The target is a bacterial serine hydrolase.

Target sequence: MKKIGYSLLFILALISCSSESDSSSSNPTESTIYFPPLEENALWETKSLSSLGWNENAVTPLLSYLEEKHTKGFIILVDGKIVIENYFNGHSATSNWYWASAGKTLTATMAGIAEQEGHLNSNNRVSDYLGQGWTSLPVTKENLITNKHLLTMTSGLEDIDNGDCVEPDCLTYKADAGTRWAYHNVYVKLQDVVASAVSTTYSNYFNTKLRNKIGMNGAWIQSGNNSVYWSTTRSMARFGLLMLNKGKWNNEVIVNESYCTAATNTSQNINLGYGYLWWLNGKSSYHLPQTQIQFPGSIIPEGPNDMFMALGKNDQKIYVIPSRKMVIVRMGEAADNVNLALSDFDEVLWEKINALIN

Starting binder: MSERAKELIDEIMEKVRVRAANVDPTRKSRLLFKEASILSQALIRKAKKIPDSEEDIRERLLESLLNIINNNEGLADAIADIKELGKEF

Predicted complex (target, then binder):
Amino acid sequence: MKKIGYSLLFILALISCSSESDSSSSNPTESTIYFPPLEENALWETKSLSSLGWNENAVTPLLSYLEEKHTKGFIILVDGKIVIENYFNGHSATSNWYWASAGKTLTATMAGIAEQEGHLNSNNRVSDYLGQGWTSLPVTKENLITNKHLLTMTSGLEDIDNGDCVEPDCLTYKADAGTRWAYHNVYVKLQDVVASAVSTTYSNYFNTKLRNKIGMNGAWIQSGNNSVYWSTTRSMARFGLLMLNKGKWNNEVIVNESYCTAATNTSQNINLGYGYLWWLNGKSSYHLPQTQIQFPGSIIPEGPNDMFMALGKNDQKIYVIPSRKMVIVRMGEAADNVNLALSDFDEVLWEKINALIN
Amino acid sequence: MSERAKELIDEIMEKVRVRAANVDPTRKSRLLFKEASILSQALIRKAKKIPDSEEDIRERLLESLLNIINNNEGLADAIADIKELGKEF
């Protein structure tokens, strides 16, 4: 075999960068990302599997798996256009479902909008907005907690003994803010911080500054100690698309790109797989809720390394994949009858997706 | 809590950390390691809640957990033993 054969393989790798066969002549004033119209009944443009060169034979296995796993709604966007949209078990395009903890990413976004409007600083103390005594900590420890510590899950507050309770008596000391990563319902206090900072209700500010700006439906519903967002599957996809485009809807900045970048990259040096209430794939390690153990590798090894994710109880999913200009959303019941951390649903789902796209 | 109990907790966590560095990359092994780790930490939390007046019971739980970690060939067998230990305490 001649040395040219190895160079030819290297040249084929360069030829596989056939980005030059793509429309490199795109108008510099136009976006390559499509945004659906804001109107409730507007037609959402589609892109065929064949136009992408995707494996059409992998569609049925993917959809059968999603149905078997109690999915209600599933959407894949490429370049903002619908490639797959499927509903199961009596769900429809107009049906609402809960986001659960995937809704934390909406709260993170609202903090960023309030900050860019000059109402909030993520480095300020939470007590600057809520007053002293929002926890049961000594004042010197309570004053260590900033808005960023709520965004990054590094408040240092005890995360096990009091469940999801966020009343002051439930918010007790475990470690100094910034020194311990622990998944905690205390993030919900950011909604109160935003409301205090902007002098209107969190819901009014959310509707005006985010929901209506990108054509989402939905509402925040109080459920015990939790503030839970409910929407259509398409609304979830709209939010994923906003984040794919780094906070711009068409040419309108909804949330600053610098904030979106900070929110979707490693935000502290303890859990490398965590941003501002976003989960991050492709890191050398990550932490999970309810444990201090560091787990090696990517959260979803079968998934793309640049993927960032909103992950909710019972497998509510927003996957955002910048390298493929792709958004994937799933709503439904729990896929498996086990603890979420012990389910292989995301990994098998990504095997099905990879069979489709590769 | 006694210095012995603190040392046992530190040793358990170090053993888990060392095992994390050597986890087989297969999905099955990664899921088994997650389960063993979560269950082990749950037992450590249970041990921390045992009152100081019952220090011998706390130490016995922690010693038993460490023995399970040291003596099991595979993660599935460790998980089974950790679950049985949890029922006892």

All structures and effects on binding described here are computed predictions, not laboratory measurements.

## Mutant 1

With Arg27→Ser + Arg45→Asp, the binder ranks far worse than the start. Both positions lie on its second helix, where Arg27 forms salt bridges with target Glu302, Glu347 and Glu351, while Arg45 touches target Ile160 and hydrogen-bonds to the Gln290 backbone. The mutant cannot be placed reliably, so its contacts are unknown, but trading two positive charges for a negative one probably suits this acidic site poorly.

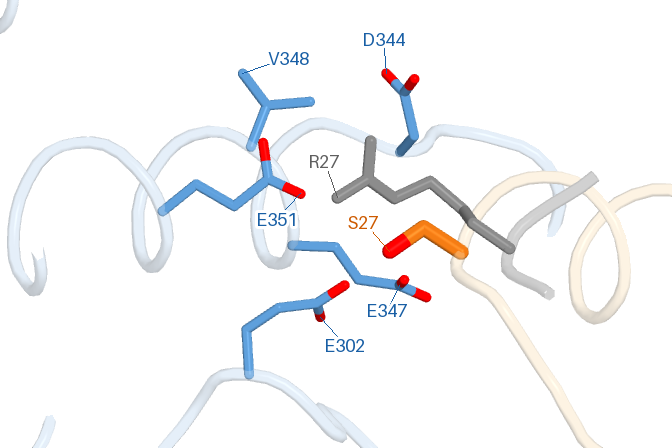
Arg27→Ser, overlaid on the earlier pose near target Glu302, Glu347 and Glu351, with the old side chain gray, the new one orange and target residues blue. Throughout, dashed lines are the polar contacts of just the one model drawn; the discussion ignores those that don't recur across predictions.

## Mutant 2

Gln41→Glu + Lys48→Glu greatly increases predicted affinity, and this mutant becomes the running best. On the second helix, Glu41 keeps the glutamine's hydrogen bonds to target Thr291 and the Gln292 backbone, and binder Ile38 now meets Thr291. Lys48 has no lasting partner, whereas Glu48 just reaches target Lys174. The charge reversal may turn repulsion into attraction, although these modest changes do not fully explain the gain.

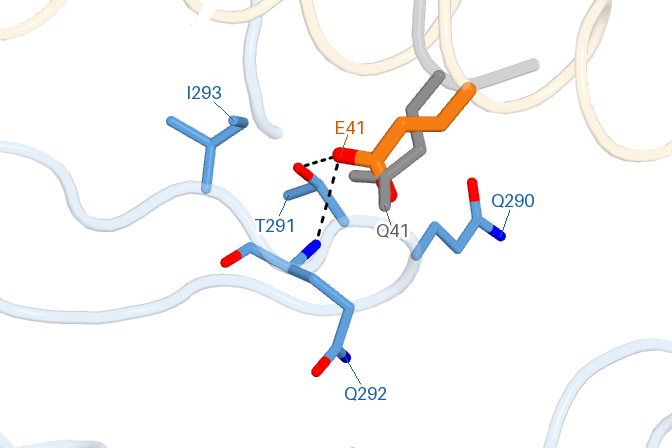
Gln41→Glu beside target Thr291 and Gln292.

## Mutant 3

The modelled interface deteriorates sharply with Arg27→His + Arg30→Asn. In the running best, Arg27 pairs with three target glutamates and Arg30 shares one of them, Glu347. Neither replacement holds a contact, probably because these shorter, largely neutral side chains lack both the reach and the charge.

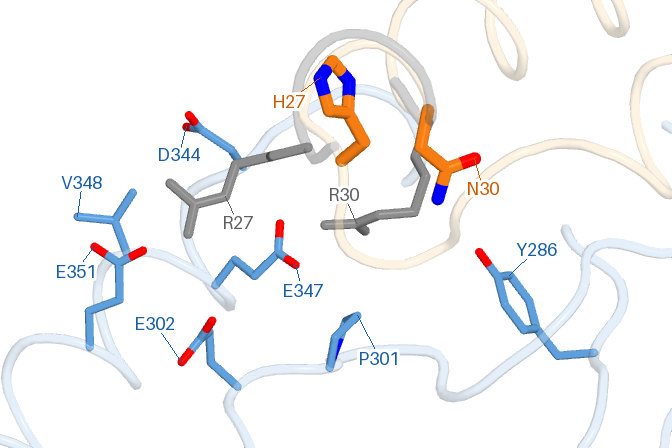
Arg27→His + Arg30→Asn near target Glu302, Glu347 and Glu351.

## Mutant 4

Arg30→His + Lys49→Glu ranks far worse than the running best. His30 replaces the salt bridge to target Glu347 with a hydrogen bond, and binder Arg27 loses two of its bridges. Farther along the helix, Glu49 puts a negative charge beside target Asp161, the lysine's former partner. Charge pairing thus appears to suffer at both ends of the helix.

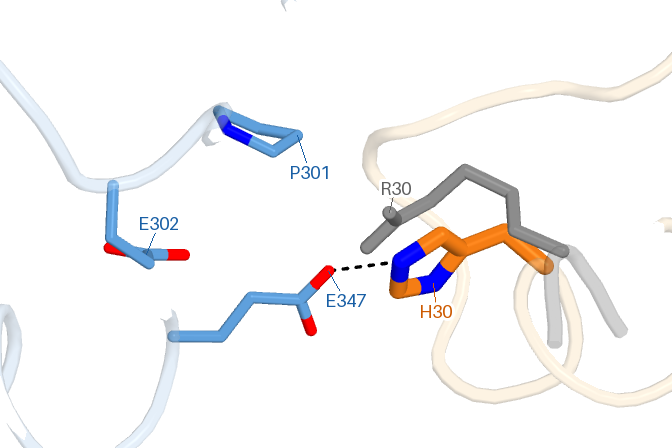
Arg30→His beside target Pro301, Glu302 and Glu347.

## Mutant 5

With Lys34→Ser + Glu41→Gln, predicted affinity decreases steeply. Lys34 hydrogen-bonds to target Tyr286 and lies against Leu288 and Phe295, while Glu41 holds target Thr291 and Gln292. The mutant has no dependable pose for comparison. Since glutamine makes the same hydrogen bonds in the starting binder, losing the long lysine is a plausible cause, but the swaps are not tested separately.

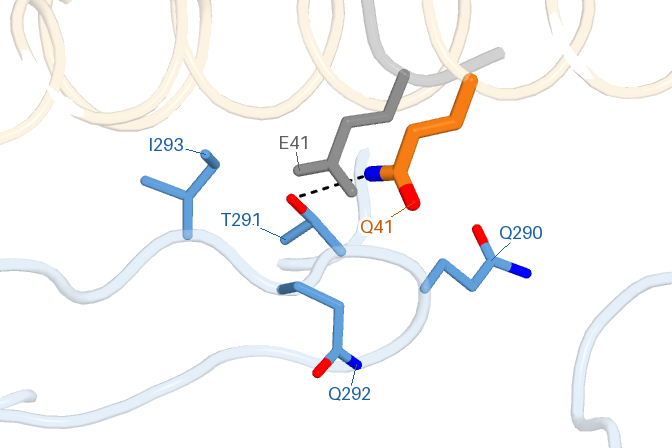
Glu41→Gln near target Thr291 and Gln292.

## Mutant 6

Val16→Leu improves the modelled interface and is carried forward. This first-helix position touches target Ile293 before and after the swap, and the longer leucine may fit that hydrophobic neighbour more snugly. Elsewhere, binder Ile38 gains contact with target Gln290, and binder Glu48 forms a salt bridge with target Lys174.

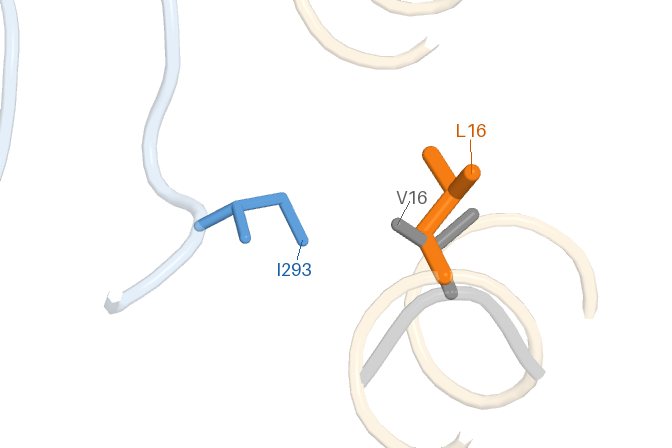
Val16→Leu beside target Ile293.

## Mutant 7

Met13→Gln + Arg27→Met ranks far worse than the new running best. On the first helix, polar Gln13 gives up methionine's contact with target Ile293. Met27 rests against target Glu347 and Val348 but cannot form arginine's three salt bridges. Either loss could matter, and length without charge seems a poor substitute at position 27.

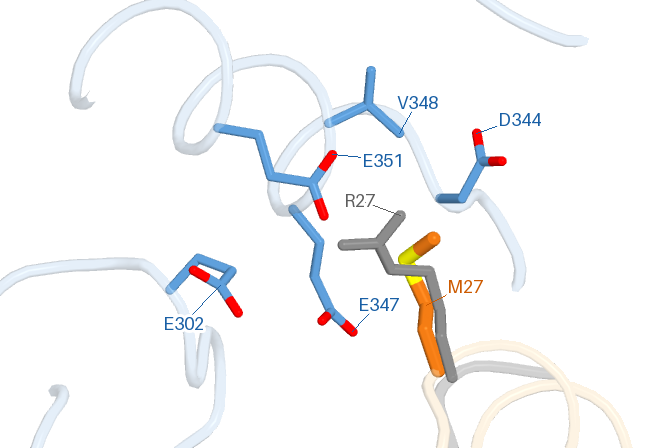
Arg27→Met near target Glu302, Glu347, Val348 and Glu351.

## Mutant 8

Arg27→Asn + Ile38→His greatly decreases predicted affinity. Asn27 leaves the target glutamates for the backbone of Ser343. His38 hydrogen-bonds to the backbone of target Gln290 but lacks isoleucine's contact with Thr291. The binder shifts, and its Met13 and Leu31 lose their packing, so the new hydrogen bonds apparently fail to repay what is lost.

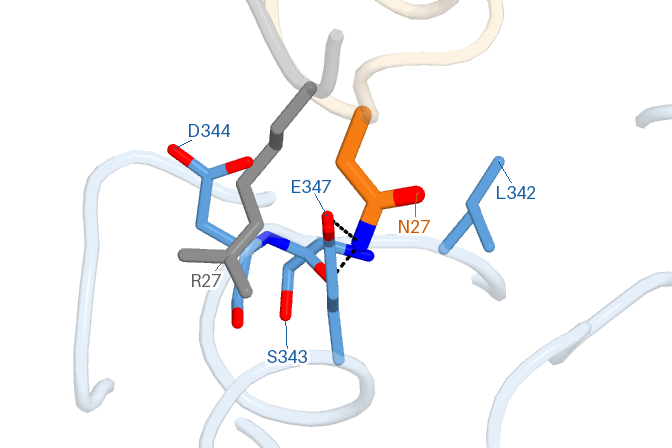
Arg27→Asn near target Ser343 and Glu347, with the earlier binder overlaid on the new pose.

## Mutant 9

Under Arg30→Ser + Glu35→Asp, the modelled interface deteriorates severely. Ser30 loses the bridge to target Glu347, and Asp35 exchanges contact with target Leu342 for a hydrogen bond to the Ala341 backbone. As in mutant 4, the unchanged binder Arg27 loses two bridges, which suggests that Arg30 helps hold it against the acidic patch.

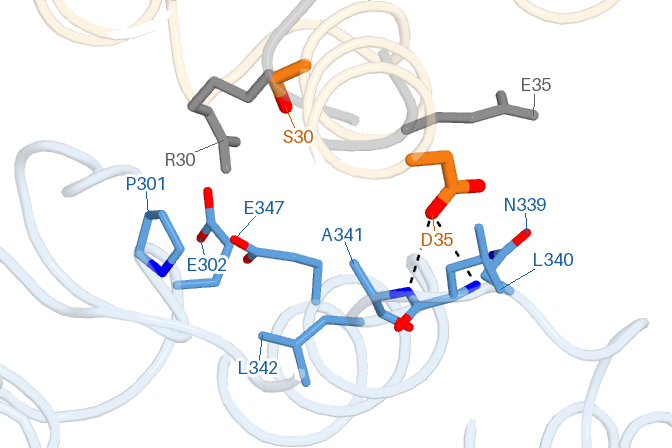
Arg30→Ser + Glu35→Asp near target Ala341, Leu342 and Glu347.

## Mutant 10

The pair Arg17→Gly + Ser37→Leu ranks far worse. Position 17 only grazes target Ile293 with either residue, though glycine may destabilize the first helix. Leu37 keeps serine's contacts with target Ile293 and Phe295 and adds Thr291. However, binder Leu16, Lys34 and Ile38 each lose a packing contact, as though the extra bulk pushes them away.

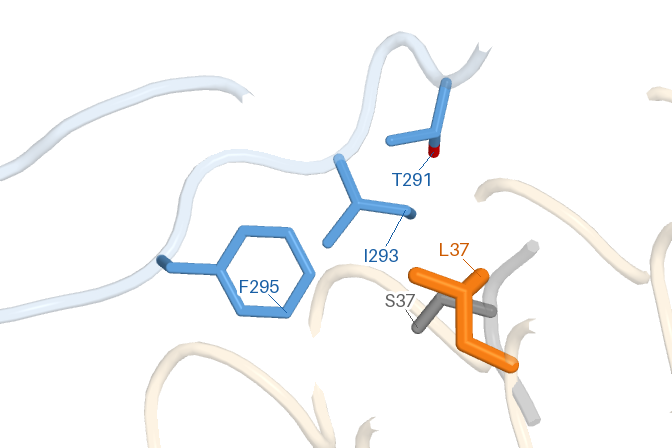
Ser37→Leu beside target Thr291, Ile293 and Phe295.

## Mutant 11

Phe33→Trp + Ser37→Leu sharply decreases predicted affinity. Phe33 lies against target Ile293 and Phe295, whereas the larger tryptophan finds no stable contact. Leu37 still touches both, but binder Lys34 and Ile38 lose the same packing as in mutant 10. The repetition points to crowding by the shared leucine, without isolating it.

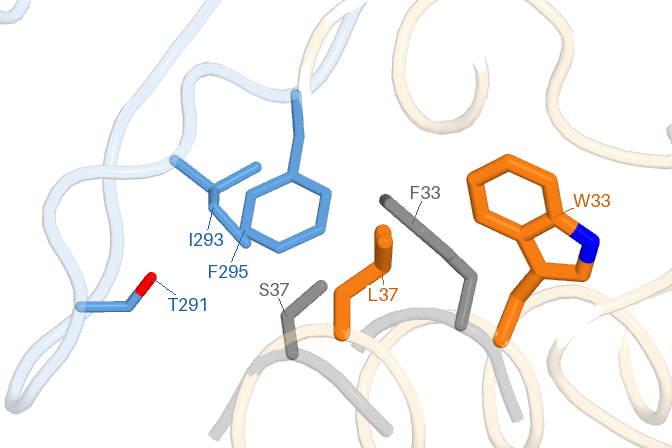
Phe33→Trp + Ser37→Leu near target Ile293 and Phe295.

## Mutant 12

With Arg27→Asn + Glu41→Lys, the design ranks far worse. The swaps remove the arginine that bridges three target glutamates and reverse the charge beside target Thr291, whose hydroxyl can donate a hydrogen bond to glutamate but not to a charged lysine. Both may contribute, though the pose is too uncertain to show new contacts.

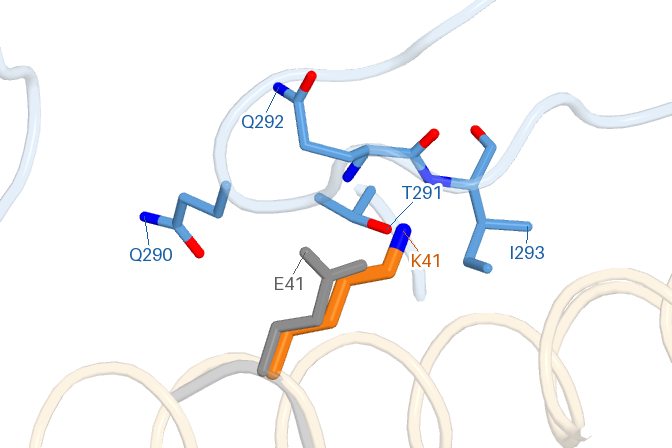
Glu41→Lys, overlaid on the earlier pose near target Thr291 and Gln292.

## Mutant 13

Leu31→Lys + Phe33→Met increases predicted affinity, and both swaps join the running best. Lys31 preserves leucine's contact with target Leu342 and turns simple packing against Asp344 into a salt bridge. Its hydrocarbon stem and charged tip seem well matched to this mixed surface. Met33 keeps target Phe295 but releases Ile293, while binder Ala20 and Val23 gain contacts with target Phe295 and Pro296, respectively.

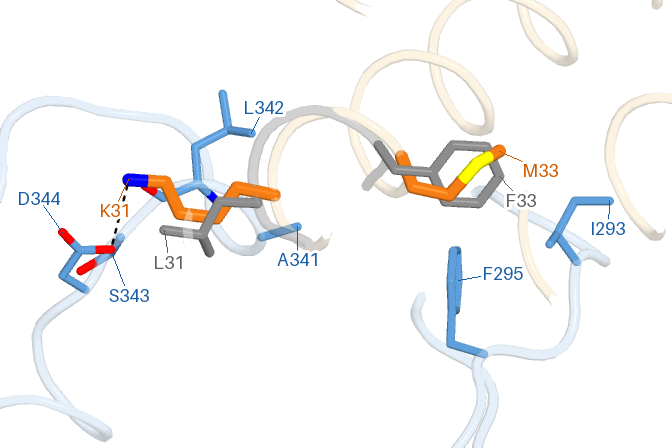
Leu31→Lys + Phe33→Met near target Phe295, Leu342 and Asp344.

## Mutant 14

After Met33→Trp + Ser37→Tyr, the modelled interface deteriorates greatly. Trp33 loses methionine's contact with target Phe295. Tyr37, like serine, touches target Ile293 and Phe295, but binder Met13, Leu16 and Ala20 all lose their hold on that pair. The large rings probably keep the first helix away.

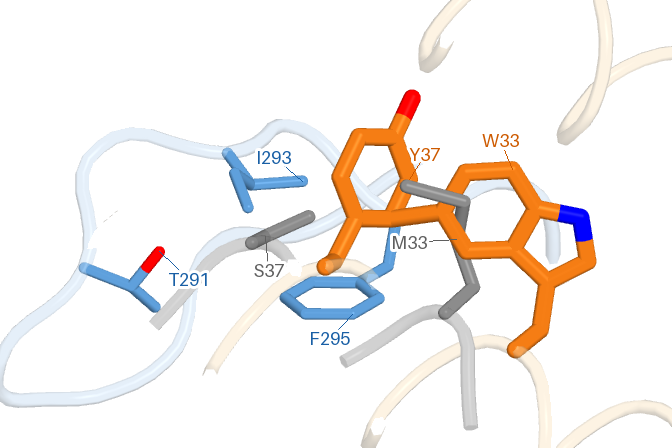
Met33→Trp + Ser37→Tyr near target Thr291, Ile293 and Phe295.

## What the target wants

The best design is mutant 13, which carries Val16→Leu + Leu31→Lys + Phe33→Met + Gln41→Glu + Lys48→Glu and ranks far better than the start.

Final binder: MSERAKELIDEIMEKLRVRAANVDPTRKSRKLMKEASILSEALIRKAEKIPDSEEDIRERLLESLLNIINNNEGLADAIADIKELGKEF

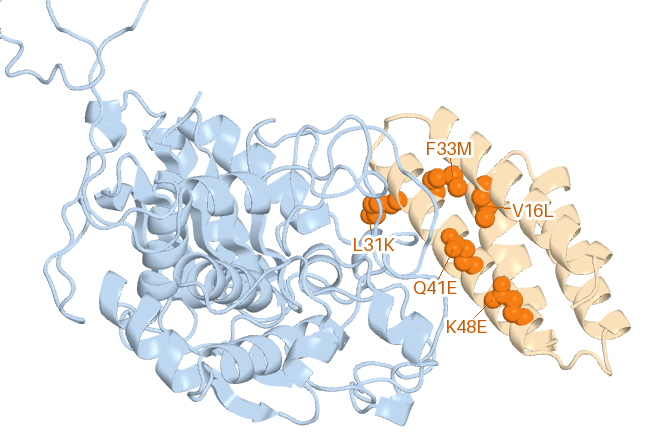
The final complex, with the target pale blue, the binder pale orange and side chains that differ from the start as orange spheres.

The predictions favor long, positive side chains facing the target's acids: binder Arg27 and Arg30 at the glutamate cluster, Lys31 at Asp344 and Lys49 at Asp161. They also favor the binder pair Glu41 and Glu48, facing target Thr291 and Lys174.

Around target Ile293 and Phe295, the preferred binder has medium-sized hydrophobic residues at positions 13, 16 and 33 and a small serine at 37, with Lys34 reaching target Tyr286. Although most swaps come in pairs, the predictions consistently disfavor shortening or neutralizing the arginines at 27 and 30, placing tryptophan at 33, and adding bulk at 37.